# Reading the interface of a minibinder for an anti-anti-sigma factor

Target, an anti-anti-sigma factor from Marinobacter (possibly one domain of it): MNSVADFDNDTGCLSFRGELTIYEANAASEHLCQAFASGGLRSVDLGGVTELDTAGLQILLLARRLEVSGSQTVALVNHSEAVREVFELAELEGQP

Starting binder, 78 residues: SNFWEEFFEVLKEIVRKVKKHAKKIELYEEEKTENGKPVSYYFILEDEDGVVFQIFVSNDEKIVKKAKEIIEEVLKED

This is the structural model for those sequences.
């Protein structure tokens, strides 16, 4: 399923839904790039992510490095169980 | 600070983590297709035990070329 990302300009929240894998990675990357280029990106909501592979993880690691303002970066929020399992397996921790 | 700079920094971080846990890594290029259409372009790192790691890049040839150079450089680090 080509799950679509949805960007809410009012909140600055980019939501990923469905599978976030190698099959979706190019499209997901484009959505993230466009949201970031808008200047309004603040957070990425992962509550709807049902499956995550290493390509999807790569995109999430990228997202949390993007600057919002000076000392702050994009926040990953509402980690689904699928996302939590991948972060645990990869032994990656979110930044403080 | 720009999108592609951070993309390449993440790429390096992943390759370094994979390299840290394996003594030998082989690099392969793959094009993922679905129903006969390409959907992504990626690299595979395979360790000595046959474990594979897929690294997404892009459909943009310039990005793919730079990504390959970066992966190869990181794999050569001690």

The site is mostly helical. Target L32, C33, F36, L61, L62 and L66 form a hydrophobic surface, with Q58, R64 and R65 alongside, while I22, Y23, N26 and D53 to A55 offer a more mixed one. The binder meets them with its first helix and its strands.

Nothing here has been tested at the bench: structures and binding effects alike are computed. All mutations are in the binder, and each mutant is built from and compared with the running best.

## The helix and the strands

Q: E6 forms a salt bridge with target R65, and Q54 hydrogen-bonds to target T54. What do E6V and Q54Y do?

A: Predicted affinity stays about level, so the starting design remains the running best. V6 lies against target L62, R65 and L66, and Y54 reaches target I22. Nonpolar contact may offset the lost bridge.

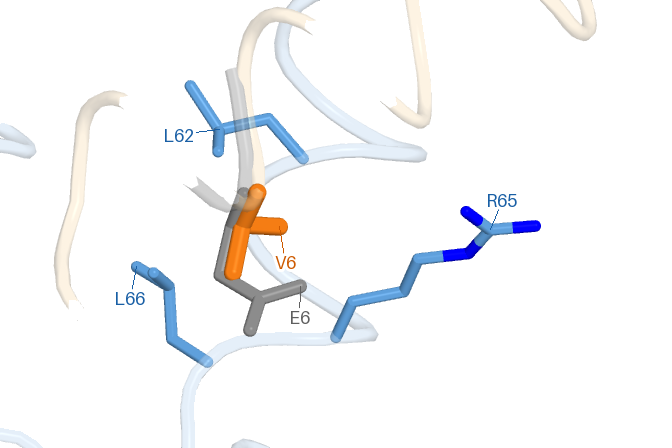
E6V beside target L62, R65 and L66, with the old side chain gray, the new one orange and target residues blue. Throughout, dashed lines are the polar contacts of just the one model drawn; only those that persist from model to model count as bonds in the text.

Q: I14 rests against target Q58. What if I14V is paired with Q54P, again replacing the partner of target T54?

A: The pair is predicted to stabilize the complex and is carried forward. V14 keeps its contact, while P54 meets target I22 and bonds backbone to backbone with target A55. Y54 did that too, so proline's rigidity or the smaller V14 may make the difference.

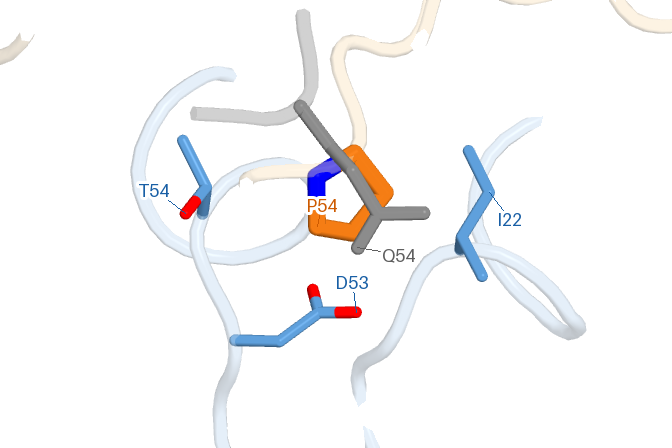
Q54P with target I22, D53 and T54.

Q: F53 and I55 graze target T54, and F56 covers target A25, N26, S29 and A55. How do F53Y, I55Q and F56W fare?

A: They are expected to reduce affinity and are dropped. Y53 reaches target T54 and W56 hydrogen-bonds to target N26, though it leaves A55. Tryptophan may be too bulky, or polar Q55 may unsettle the strand.

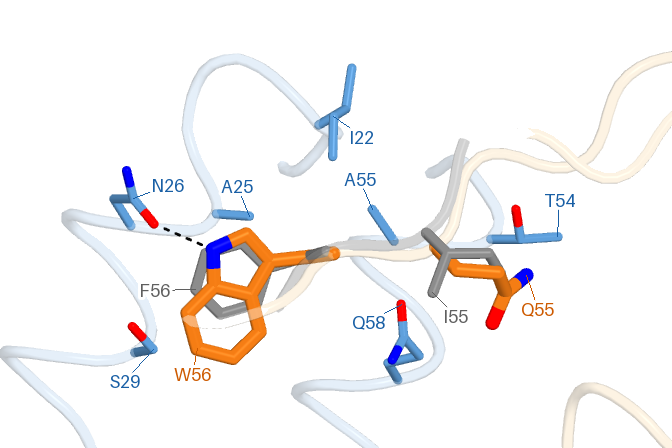
F56W and I55Q with target I22, A25, N26, S29 and Q58.

Q: S40 touches target N26, and Y42 touches target I22. What about S40G and Y42F?

A: Little change is predicted, and the running best stands. G40 loses its contact while F42 keeps its own, suggesting that neither hydroxyl matters much.

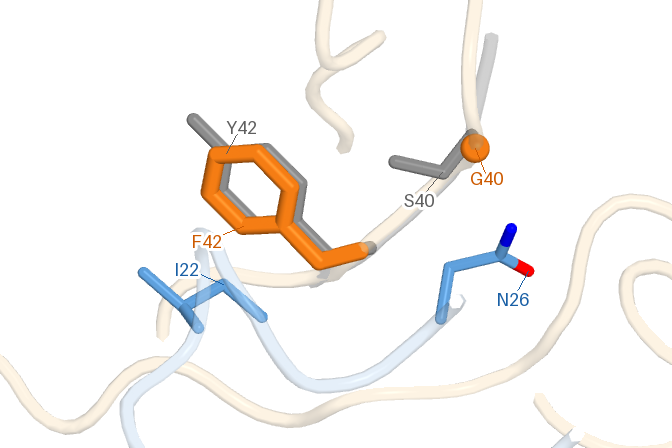
Y42F and S40G with target I22 and N26.

## The rim

Q: K17 and K32 hydrogen-bond to the backbones of target A90 and Y23, respectively, while S58 and N59 brush target N26. What follows from K17I, K32I, S58N and N59K?

A: This mutant is expected to enhance affinity and becomes the running best. I17 rests on target A90, I32 and N58 make no lasting contact, and K59 only skims target N26. Isoleucine plausibly suits the nonpolar alanine, but no single mutation can take the credit.

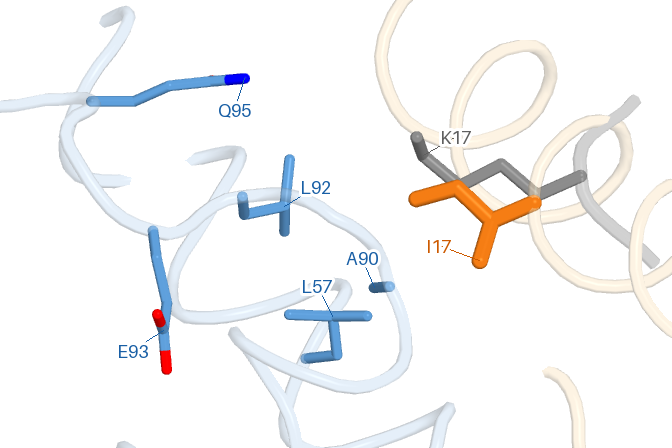
K17I near target L57, A90 and L92.

## The helix face

Q: V10 sits against target Q58, L61, L62 and R65, while V57 has no regular partner. What happens with V10A and V57A?

A: The smaller side chains are predicted to stabilize the complex, and both stay. A10 keeps its partners except R65, which binder E9 picks up. A57 meets target I22 and F7 gains target Q58, while F56 leaves target A25, N26 and S29. Less bulk may let the binder settle closer.

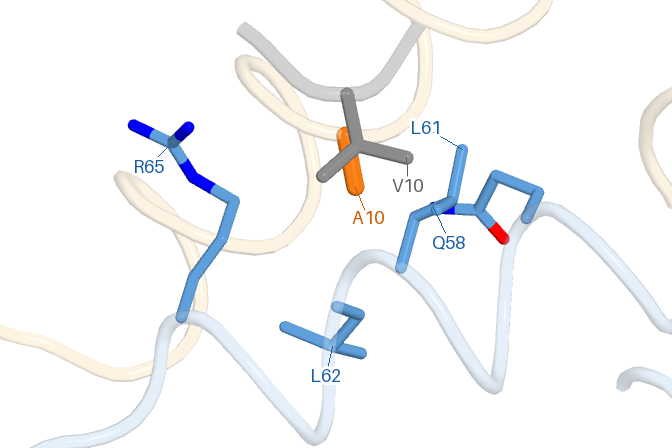
V10A with target Q58, L61, L62 and R65.

Q: E13 touches target L61 and pairs with target R64, while I55 skims target I22, T54, A55 and Q58. What do E13D and I55E bring?

A: Affinity is expected to fall, so neither is kept. D13 switches to target R65, and binder F7 and A10 lose target Q58. The shorter acid may tug the helix, or a charge may be unwelcome at 55.

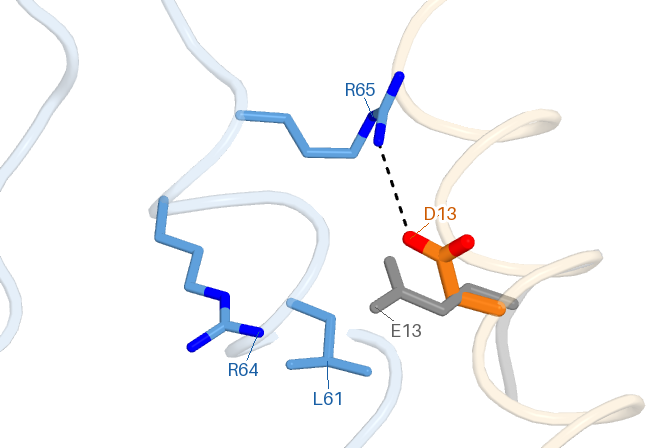
E13D with target L61, R64 and R65.

Q: N2 has no stable contact, E6 pairs with target R65, and F7 touches target Q58 and L62. How about N2S, E6A and F7M?

A: Together they are predicted to stabilize the complex, giving a new running best. S2 and A6 only graze the target, and M7 keeps target L62 and a hydrogen bond to Q58. E13 now also pairs with target R65, perhaps covering for E6, and flexible methionine may fit more easily than a ring.

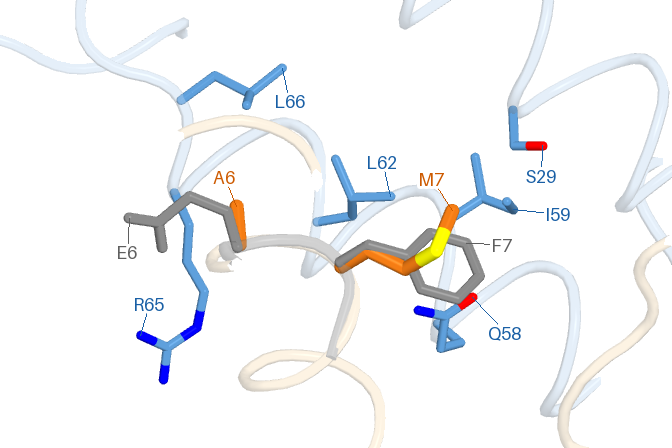
F7M and E6A with target Q58, L62, R65 and L66.

Q: A10 nestles against target Q58, L61 and L62, and K59 now hydrogen-bonds to target N26. What is the effect of A10G and K59E?

A: A large drop in affinity is expected, and the mutant is discarded. G10 hardly reaches the target, and E59 sits near the like charge of target E30. Lost packing, glycine's weak helix propensity and repulsion could all contribute.

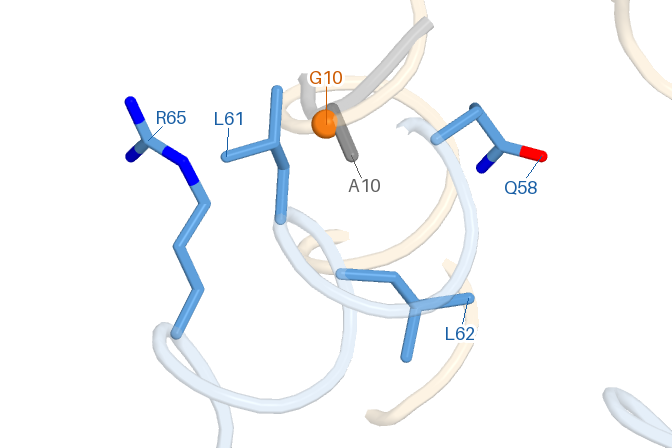
A10G with target Q58, L61, L62 and R65.

## The third strand

Q: P54 touches target I22 and D53 and bonds to T54 and A55, while K59 holds target N26. What if they become P54T and K59Q?

A: The pair is predicted to destabilize the complex and is set aside. T54 in the binder hydrogen-bonds to target D53, but Q59 nearly lets go of target N26, and M7 and L11 lose target Q58. The new bond apparently cannot cover these losses.

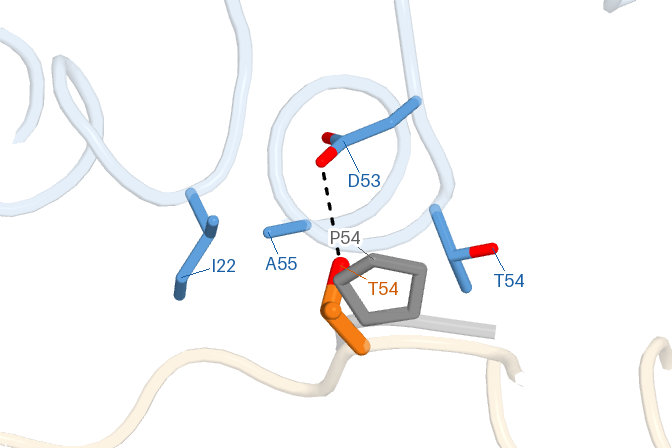
P54T with target I22, D53, T54 and A55.

Q: With P54 beside target D53 and F56 against target Q58, what do P54E and F56V do?

A: Reduced affinity is expected, so the running best holds. V56 adds target A25 and A55, but E54 puts an acid next to target D53, a likely source of repulsion. M7 and L11 again lose target Q58.

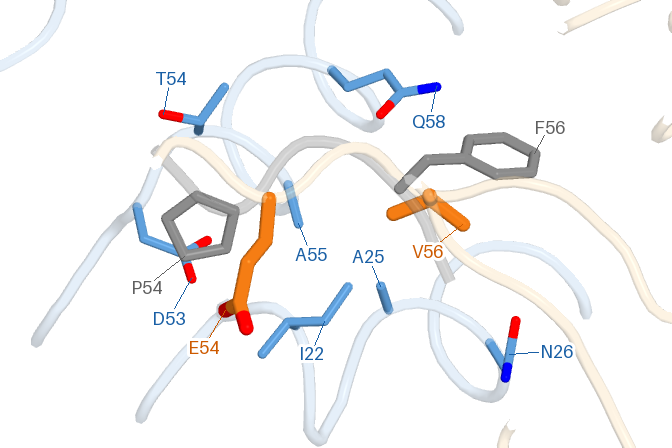
P54E and F56V with target I22, A25, D53, A55 and Q58.

## The leucine surface and its arginines

Q: F3 lies among target L32, C33, F36, L62 and L66. M7 and A10 also touch target L62, and K59 binds target N26. How do F3Q, M7K, A10L and K59A fare?

A: They are predicted to destabilize the complex severely and are rejected. The binder cannot be placed reliably, so new contacts are unknown. Polar side chains facing a hydrophobic surface, plus crowding at 10, are plausible causes.

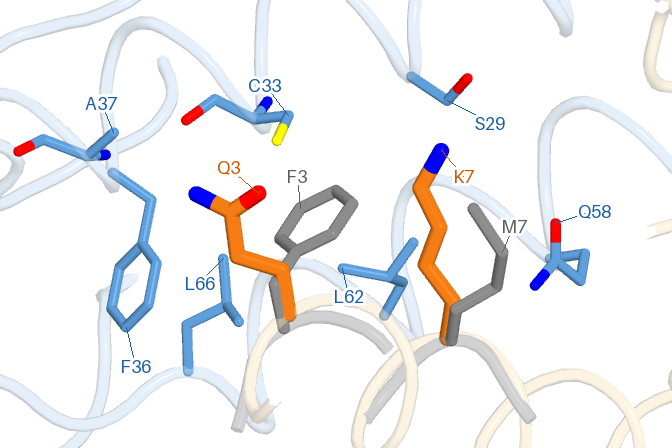
F3Q and M7K, overlaid on the earlier design's pose, near target C33, F36, Q58, L62 and L66.

Q: E9 leans on target R65, and E13 touches target L61 and pairs with R64 and R65. What about E9S and E13S?

A: Expected affinity hardly moves, and the glutamates stay. Both serines hydrogen-bond to target R65. The salt bridges therefore look dispensable, which casts more suspicion on I55E in the earlier E13D mutant.

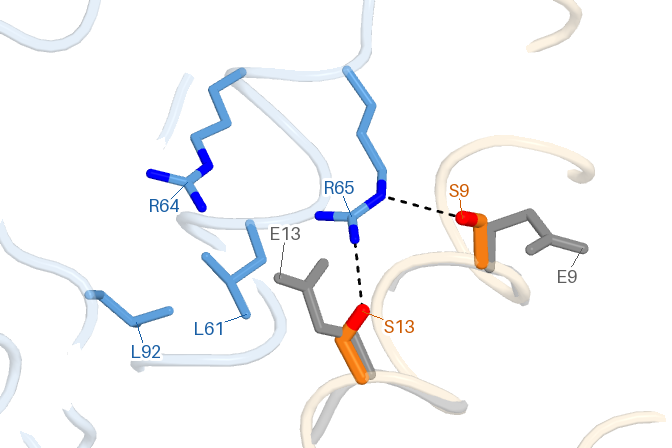
E13S and E9S with target L61, R64 and R65.

Q: F3 and A10 face the target's leucines, F56 touches target Q58, and A57 touches target I22. What comes of F3V, A10H, F56H and A57W?

A: This set is expected to reduce affinity sharply and goes no further. V3 retains only target C33 and L62, and H10 loses target Q58. H56 hydrogen-bonds to that glutamine and W57 spreads widely from target I22 to I59, yet these additions seemingly cannot make up for a poorer helix fit.

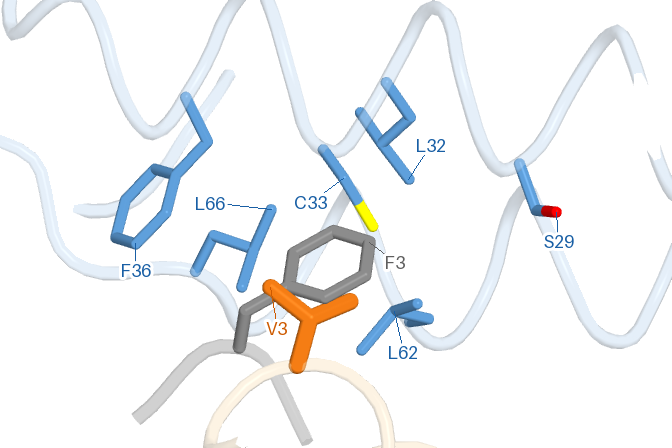
F3V with target L32, C33, F36, L62 and L66.

Q: F3 spans the hydrophobic surface, while A10, L11 and F56 all meet target Q58. What happens with F3M, A10L, L11A and F56Y?

A: Strong destabilization is predicted, leaving the running best in place. The binder shifts: M3 keeps only target L62, L10 and A11 withdraw from target Q58, and Y56 hydrogen-bonds to target N26. Losing the ring at 3 while enlarging 10 may unseat the helix.

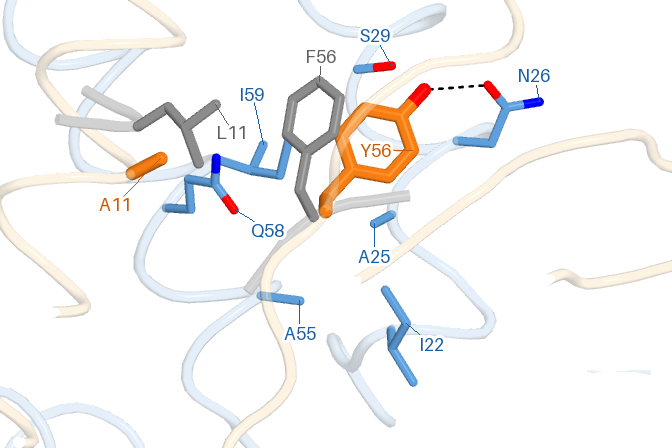
F56Y and L11A with target I22, A25, N26, S29 and Q58.

Q: F3 reaches target F36, A10 touches target L61, and E13 pairs with target R64 and R65. What do F3L, A10E and E13R do?

A: They are expected to reduce affinity greatly and are dropped. No trustworthy placement emerges, but an acid against leucines and an arginine facing arginines both look unfavorable. The cost of F3L itself remains unclear.

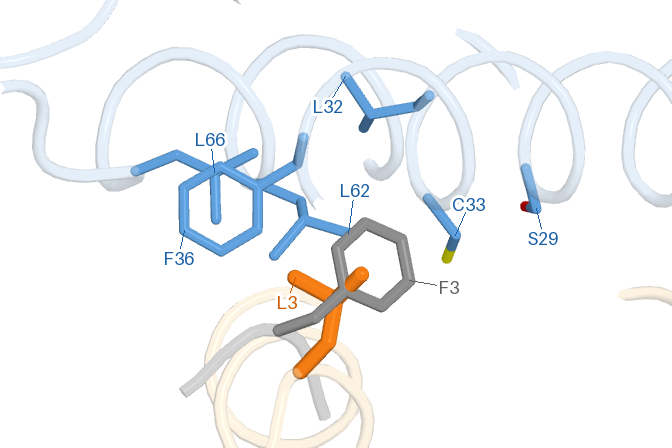
F3L with target L32, C33, F36, L62 and L66.

## The second strand and its neighbors

Q: Y42 rests on target I22 and Y23, and F43 just brushes target I22. What about Y42F and F43L?

A: The complex is predicted to be about as stable as before, and neither is adopted. Contacts are unchanged, again suggesting that the tyrosine hydroxyl is optional.

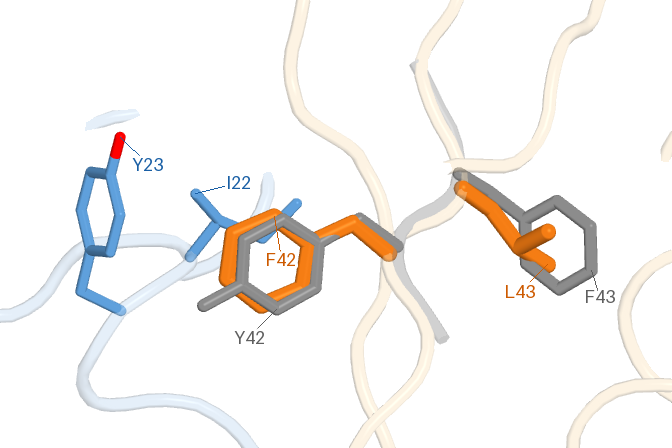
Y42F and F43L with target I22 and Y23.

Q: With Y42 on target I22 and Y23, and F56 on target Q58, how do Y42D and F56Y fare?

A: Lower affinity is expected, so both are left behind. D42 loses target Y23. Y56 hydrogen-bonds to target N26, while K59 loses its bond there and M7 and L11 lose target Q58. The new hydroxyl may disturb that arrangement, or the acid may sit poorly beside isoleucine.

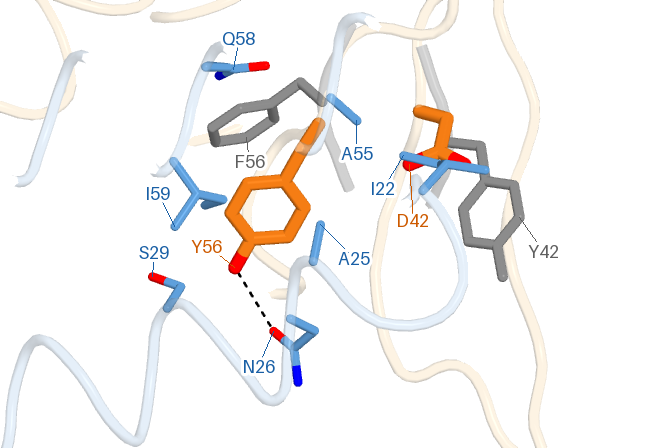
F56Y and Y42D with target I22, A25, N26, S29 and Q58.

Q: A6 skims target L62, R65 and L66, and Y42 covers target I22 and Y23. What follows from A6K and Y42A?

A: No clear change in affinity is predicted, and the running best stays. K6 forms a salt bridge with target E67. A42 loses target Y23, but binder I32 moves onto target I22 and Y23, perhaps standing in for the ring.

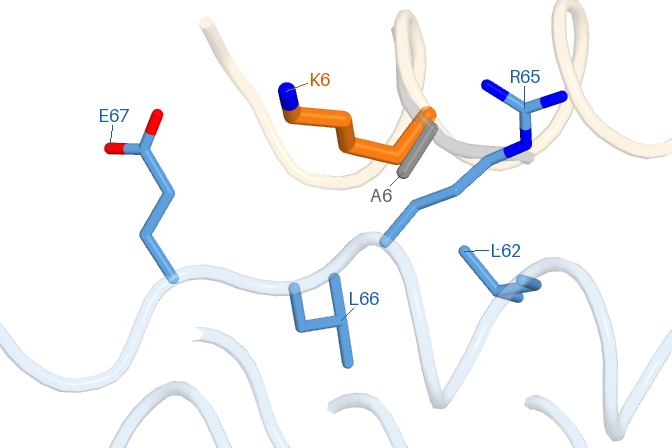
A6K with target L62, R65, L66 and E67.

## What this target wants

The overall best carries N2S, E6A, F7M, V10A, I14V, K17I, K32I, Q54P, V57A, S58N and N59K. It is expected to enhance affinity greatly over the start, and its interface is modelled with confidence.

Final sequence: SSFWEAMFEALKEVVRIVKKHAKKIELYEEEITENGKPVSYYFILEDEDGVVFPIFANKDEKIVKKAKEIIEEVLKED

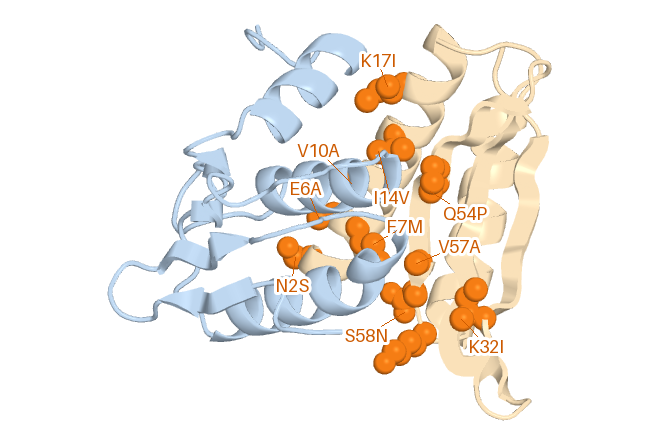
The final complex, with the target pale blue, the binder pale orange and changed side chains as orange spheres.

The predictions favor a nonpolar helix face: F3 across target L32, C33, F36, L62 and L66, M7 on target L62, a small A10 against target Q58, L61 and L62, and L11, V14 and I17 continuing toward target A90. Every mutant that replaces F3 or A10 fares far worse, though 3 and 10 never change alone.

On the third strand and the loop after it, they favor P54 beside target I22 and D53, nonpolar I55, F56 against target Q58, a small A57, and K59 at target N26. Binder positions 6, 9, 13 and 42 look more tolerant.

The predictions argue against acids near target D53 or E30, charges facing the leucines, and glycine or bulk at binder position 10. Extra hydrogen bonds seem a poor trade when the helix loses its fit around target Q58.